The target is a PQQ-binding-like beta-propeller repeat protein from Streptomyces, and the sequence may represent one domain of it.

Target sequence: MRAVRTPHRRTAVPGIRSGGHDGRPRPTQRWSAPLGGSATPDDNDRPSCPVATADALYVGGRDGLLHALDPTTGRSKWTYRAAGDFRPTTPAVADGTVYVGNRTDRQGTLHAVDAATGSKRWSVKTGGALGDSYAPIVADGLVYLTNRLGLHAFPTAAGAGRK

Starting minibinder sequence: MSDKERAIELYDLSEAGDEERVIELLKNDSSYYEVMKSVFKEEGVPPLKKSLFDDPEKARNAYKLARIVFRMYFRKNQ

Folding the sequences together gives this model.
């Protein structure tokens, strides 16, 4: 069965040009994705900020997974899991790779994940905890991440052997 | 205008979130670009290629990094 949205002008008029209290149509929810987890109140217990590309929406969930979602439907395209208590940062996406730090690990591990498949490309310990708000930044062939020790840079190239 | 004044201006604009103005200055004015390079080098960060600012997506990423590096620089120098 297919849902049909209210036809535009030729059918009856859902309060045309009006609605809500300011006269503008209110947005309606198109979909939701729960992204797992429990409602334990702490700073690390919510999904990351999402990042969108044309092909996917990438977000760290409360379920210990990095998710790639279909931006139209919210359905999962893939998930990525790391060992331990994995809490991804806001992702950065460049050149077919998704970069996330782990917000809860004491070594501040940075992960590089294939954007199409969710397969691990590499990971590296940055040497210090990341905290709650750091997203990686990709520029000029390097991926940058801050931790409590400072700013760190790693090559984007697969197989660099850096740890 | 001195290099110190340009660095302060870039910092103030970046803290105000005026991404477009920061990118415009770094793209179009060699004095601001050279100041950015000097600040990057002082902080031990590889300087960004000027050509990155010709591509809107790369320029946004360059801006995000520059904001962090300028924060590091001005935290040390008050």

All structures and binding outcomes described here are computed predictions, and none was tested by experiment.

## Trial 1: K64R

In the K64R variant, the predicted bond with the target was stronger than in the starting design. The binder's K64, on helix 5, had rested against I137 on a target strand, and arginine kept that contact. Both side chains are positively charged, but their long hydrocarbon stems can cover a nonpolar neighbor such as isoleucine.

The contacts changed elsewhere: K49, in a binder loop, exchanged its salt bridge with the target's D140 for a backbone hydrogen bond to the same residue. Arginine's longer, flat-tipped side chain may have let the binder settle a little differently, though the contacts did not establish a cause. K64R was carried forward, making this variant the parent, the best design so far and the basis for further edits.

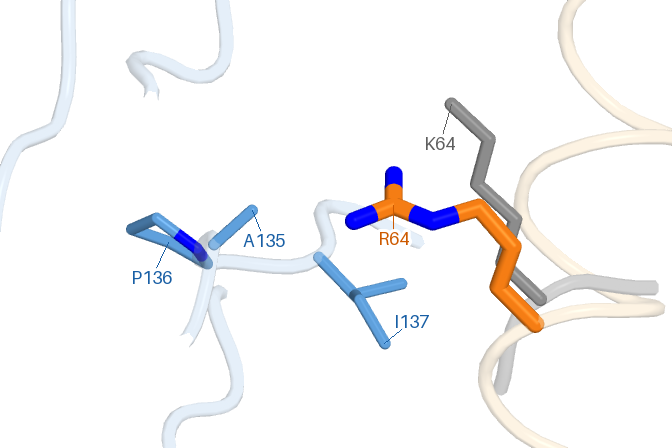
K64R near the target's A135, P136 and I137, with the old side chain in gray, the new one in orange and target residues in blue. Only one of the repeated predictions is pictured each time, with dashes for its possible hydrogen bonds; a bond that most other predictions lack is treated as absent in the text.

## Trial 2: P46S, L48E and L65F

The variant combining P46S, L48E and L65F was predicted to be a far weaker binder than the parent, with no reliable placement on the target. In the parent, the binder's loop residues P46 and L48 only grazed the target, P46 at L142 and Y144, and L48 at A139 and D140. L65, on helix 5, sat against the target's Y144 and L151.

Serine could have loosened the loop, glutamate could have been repelled by D140, and phenylalanine could have been too bulky for the leucine's place. Since the edits came together, none could be singled out, and all were dropped.

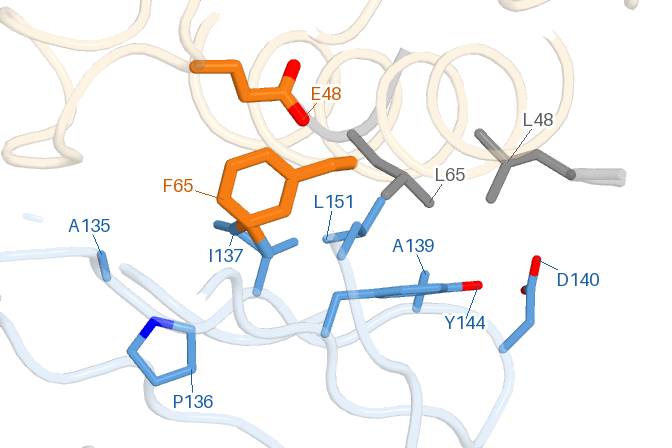
L65F and L48E with the target's A135, P136, I137, A139, D140, Y144 and L151.

## Trial 3: V45I, P46D and L48T

With V45I, P46D and L48T, the modelled interaction lost a great deal of strength against the parent, and the binding arrangement became uncertain. All three edits fell in the same binder loop, where V45 had leaned on the ring of the target's Y144. Isoleucine added bulk there, aspartate put a charge near the target's nonpolar L142, and threonine offered a shorter, more polar side chain near A139. Any of these might have disturbed the fit, and the parent was retained.

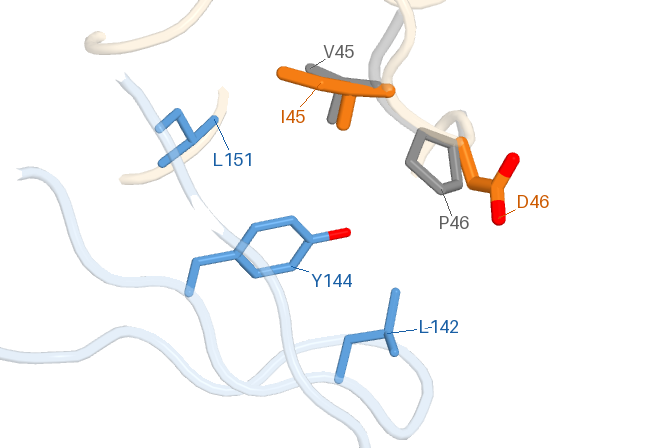
V45I and P46D, superimposed on the parent's bound position, with the target's L142, Y144 and L151.

## Trial 4: S30D

In the S30D variant, the predicted bond with the target was about as strong as in the parent. Position 30 lay on the binder's helix 3, and neither serine nor aspartate made a lasting contact with the target. The added negative charge was presumably too far from the interface to matter. The edit was not kept.

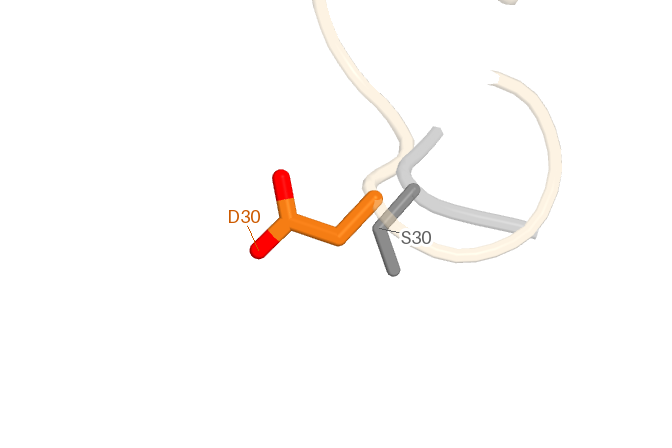
S30D, with no target residue close enough to be drawn.

## Trial 5: L48A, R64G and M72T

As a variant of the parent, the design with L48A, R64G and M72T was expected to bind much more weakly, and no trustworthy complex emerged. Each edit shortened a binder side chain that had reached the target: L48 lightly at A139 and D140, R64 at I137, and M72, on helix 5, at L151.

The combination probably removed too much of the surface that covered the target's nonpolar residues. Glycine also tends to destabilize helices, so helix 5 itself may have suffered. The share of each edit remained unknown, and none was kept.

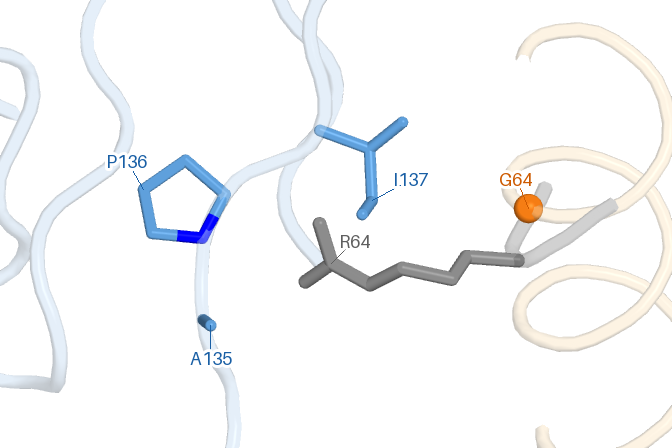
R64G beside the target's A135, P136 and I137.

## Trial 6: E19Q, M36F and F74M

The computed interaction made by the variant with E19Q, M36F and F74M gained strength over the parent. These binder positions lay on helices 2, 3 and 5, respectively, and none held a steady contact with the target before or after editing. However, the binder's L48 now sat firmly against the target's A139, which it had previously only brushed.

Removing a charge and exchanging nonpolar side chains may have adjusted the binder's fold and, with it, the position of the loop. Any such effect was indirect and could not be assigned to one edit. All three were carried into the new parent.

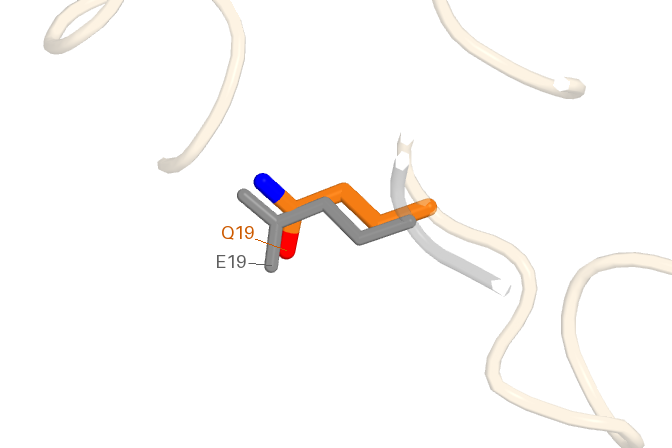
E19Q, with no target residue near enough to appear.

## Trial 7: V45D

In the V45D variant, the bond with the target was predicted to be far weaker than in the parent, and the binder could not be placed with confidence. Valine had given the binder loop a small nonpolar surface against the target's Y144. Aspartate is similar in size but charged, and pressing it against an aromatic ring would likely cost it favorable contact with water. This single edit suggested that position 45 tolerated a negative charge poorly. Valine stayed.

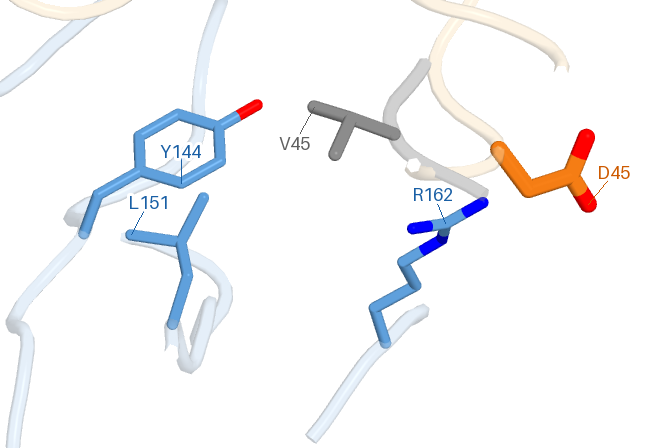
V45D, superimposed on the parent's bound position, with the target's Y144, L151 and R162.

## Trial 8: L52N

As a variant of the parent, L52N was a far stronger binder in the prediction. The binder's L52, on helix 4, had lain against D140 in a target loop, offering only hydrocarbon to a charged residue. Asparagine replaced that contact with a hydrogen bond to D140.

The two side chains have similar branching, but asparagine's amide can donate hydrogen bonds. The gain plausibly came from giving the aspartate a polar partner in roughly the same space. L52N joined the earlier retained edits in the new parent.

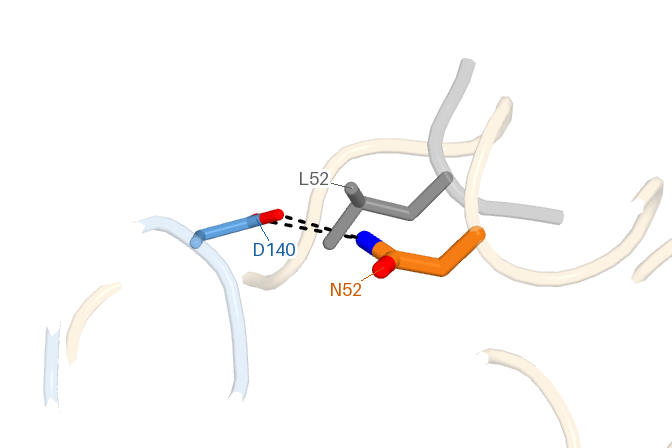
L52N next to the target's D140.

## Trial 9: L65M

The interaction made by the L65M variant lost predicted strength against the parent. Methionine on the binder's helix 5 preserved leucine's contacts with the target's Y144 and L151 and also reached I137, so touching more of the target did not ensure a better result. Its flexible, unbranched chain may have filled the space less snugly than leucine, or given up more freedom on binding. Leucine was retained.

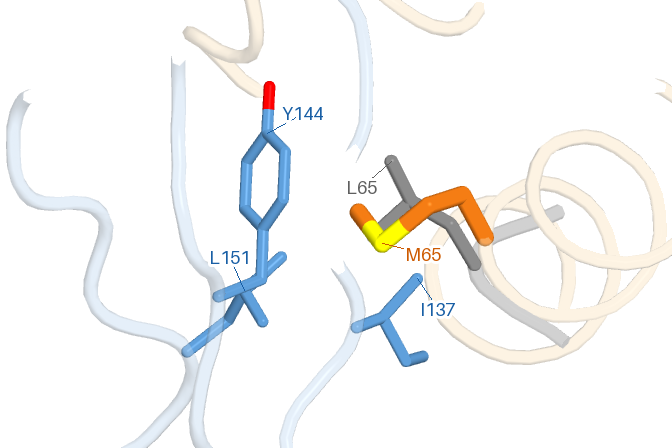
L65M among the target's I137, Y144 and L151.

## Trial 10: V45P, R64K and I68Y

In the variant with V45P, R64K and I68Y, the modelled bond was much weaker than in the parent, with no dependable binding geometry. In the parent, the binder's V45 met Y144, while I68, on helix 5, nestled against the target's T146 and L151. R64 still covered I137 and by this stage also formed a hydrogen bond to the backbone of the target's A135.

Proline could have reshaped the loop, and tyrosine could have crowded the space that isoleucine filled. The return to lysine undid the gain-producing edit of trial 1, but the starting design had formed a complex with lysine there, so that edit seemed unlikely to explain everything. All three were discarded.

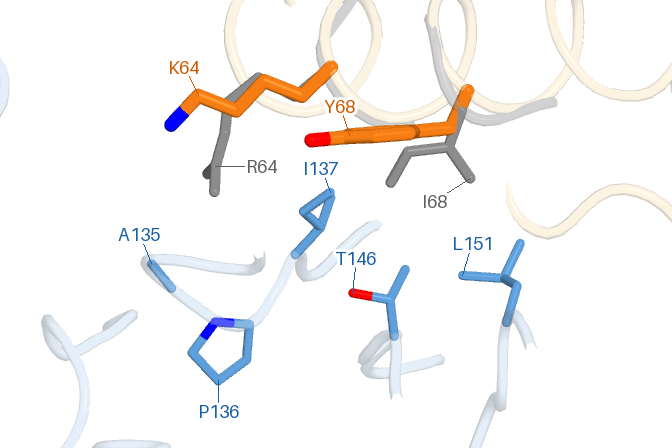
I68Y and R64K, superimposed on the parent's bound position, with the target's A135, P136, I137, T146 and L151.

## Trial 11: P46T

As a variant of the parent, P46T was predicted to be a roughly equally effective binder. Proline in the binder loop had skimmed the target's L142 and Y144, whereas threonine skimmed only Y144. The neighboring V45 also lost its close contact with Y144, at no evident cost.

Proline therefore appeared dispensable here. The result also suggested that V45D had done harm by introducing a charge, beyond simply removing valine's contact. P46T was not carried forward.

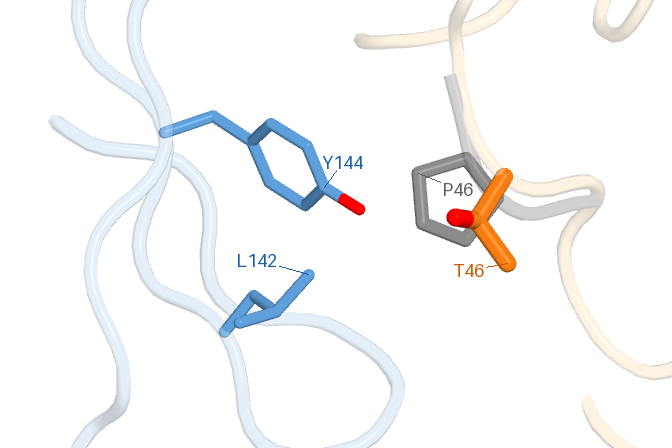
P46T near the target's L142 and Y144.

## Trial 12: L65A

The computed interaction of the L65A variant lost much of the parent's strength, and no convincing bound arrangement was found. Alanine suits a helix, but its methyl group could hardly span the space that the binder's L65 had filled against the target's Y144 and L151. Together with the milder loss for methionine, this suggested that the site needed both sufficient nonpolar volume and a suitable shape. The parent stood.

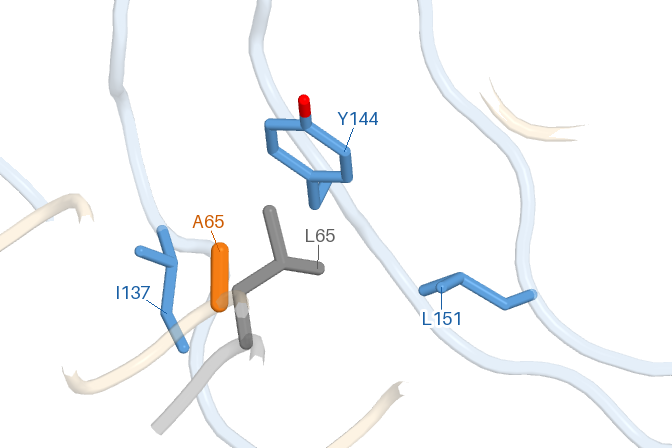
L65A with the target's I137, Y144 and L151.

## Trial 13: V45A, P47L and L48T

In the variant with V45A, P47L and L48T, the expected bond with the target was far weaker than in the parent, and the binder's placement was unresolved. The parent's loop had set V45 against the target's Y144, P47 lightly against D140, and L48 against A139 and D140. The edits shrank the side chains at 45 and 48 and removed a proline that may have stiffened the loop. L48T had also appeared in trial 3, but never alone, so its role stayed unclear. None of these edits was adopted.

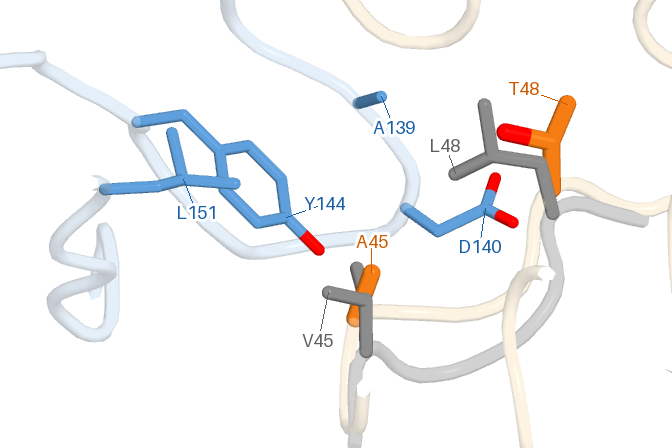
V45A and L48T, superimposed on the parent's bound position, with the target's A139, D140, Y144 and L151.

## Trial 14: L48W

As a variant of the parent, L48W was a much weaker predicted binder. Leucine had fitted against both A139 and D140 of the target, but tryptophan kept only the contact with A139. The binder's adjacent K49 also stopped resting against D140. The large, rigid indole ring may have nudged the loop away from the aspartate, and the edit was dropped.

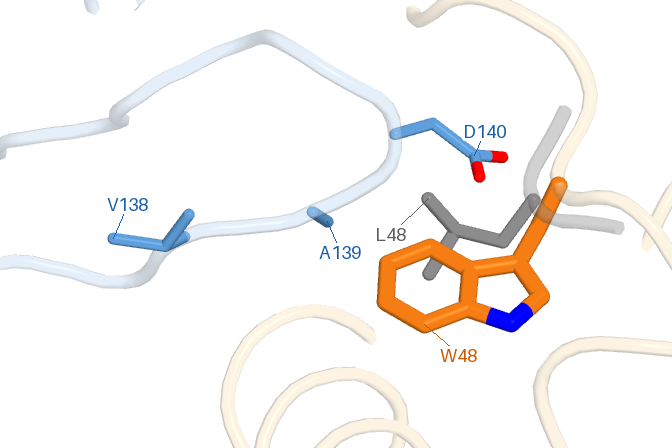
L48W beside the target's V138, A139 and D140.

## Trial 15: L48Y

The interaction made by the L48Y variant was predicted to lose a great deal of strength against the parent. Like tryptophan, tyrosine met the target's A139 but gave up leucine's contact with D140. The binder's K49 lost both its close fit against D140 and its backbone hydrogen bond to it. Both aromatic replacements thus loosened the loop's contact with D140, suggesting that a bulky ring was a poor match at position 48. Leucine remained.

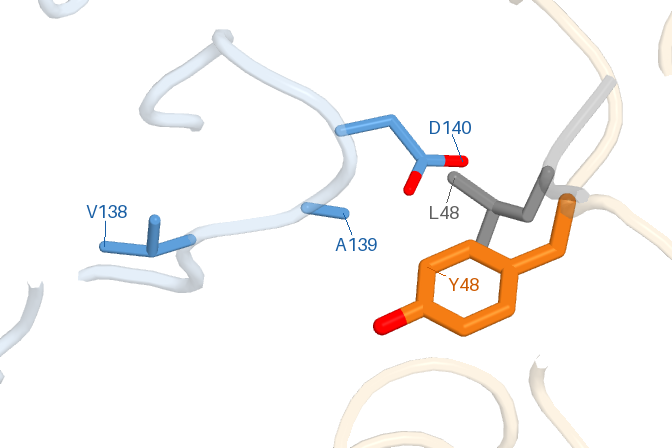
L48Y beside the target's V138, A139 and D140.

## The final design

The best design overall came from trial 8 and carried E19Q, M36F, L52N, K64R and F74M. It was predicted to bind far more strongly than the starting design, with a confidently modelled interface.

Final minibinder sequence: MSDKERAIELYDLSEAGDQERVIELLKNDSSYYEVFKSVFKEEGVPPLKKSNFDDPEKARNAYRLARIVFRMYMRKNQ

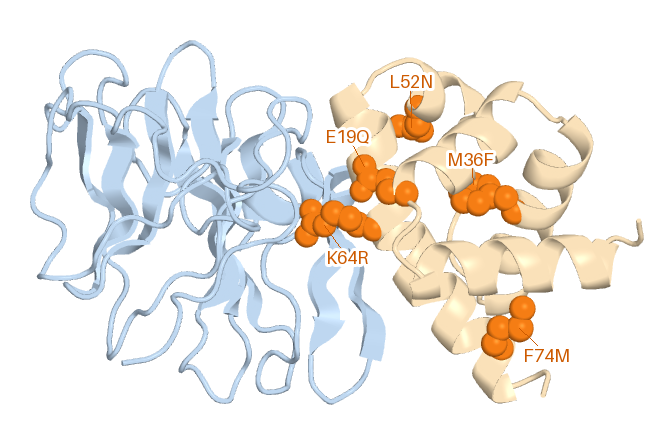
The whole final complex, with the target in pale blue, the binder in pale orange and the side chains that differ from the start as orange spheres.

## What the target wants from a binder

The predictions favored nonpolar side chains from helix 5 over the target's strands. The binder's L65 covered Y144 and L151, and leucine did better there than methionine or alanine. I68 met T146 and L151, and M72 met L151, although neither was edited alone. Arginine was preferred to lysine at 64, where it lay against I137 and, in the final design, hydrogen-bonded to the backbone of A135. The binder's N61, never edited, hydrogen-bonded to the backbone of V138.

Around the target's D140, the predictions favored a polar partner and a closely fitting loop. Asparagine at binder position 52 gave the largest predicted gain, while leucine at 48 met A139 and D140 and left K49 able to make its backbone hydrogen bond. The small, nonpolar V45 suited the spot beside Y144, and position 46 tolerated threonine. The predictions argued against a negative charge at 45, large aromatic rings at 48 and a very short side chain at 65, and every trial that changed several interface residues at once fared far worse than its parent.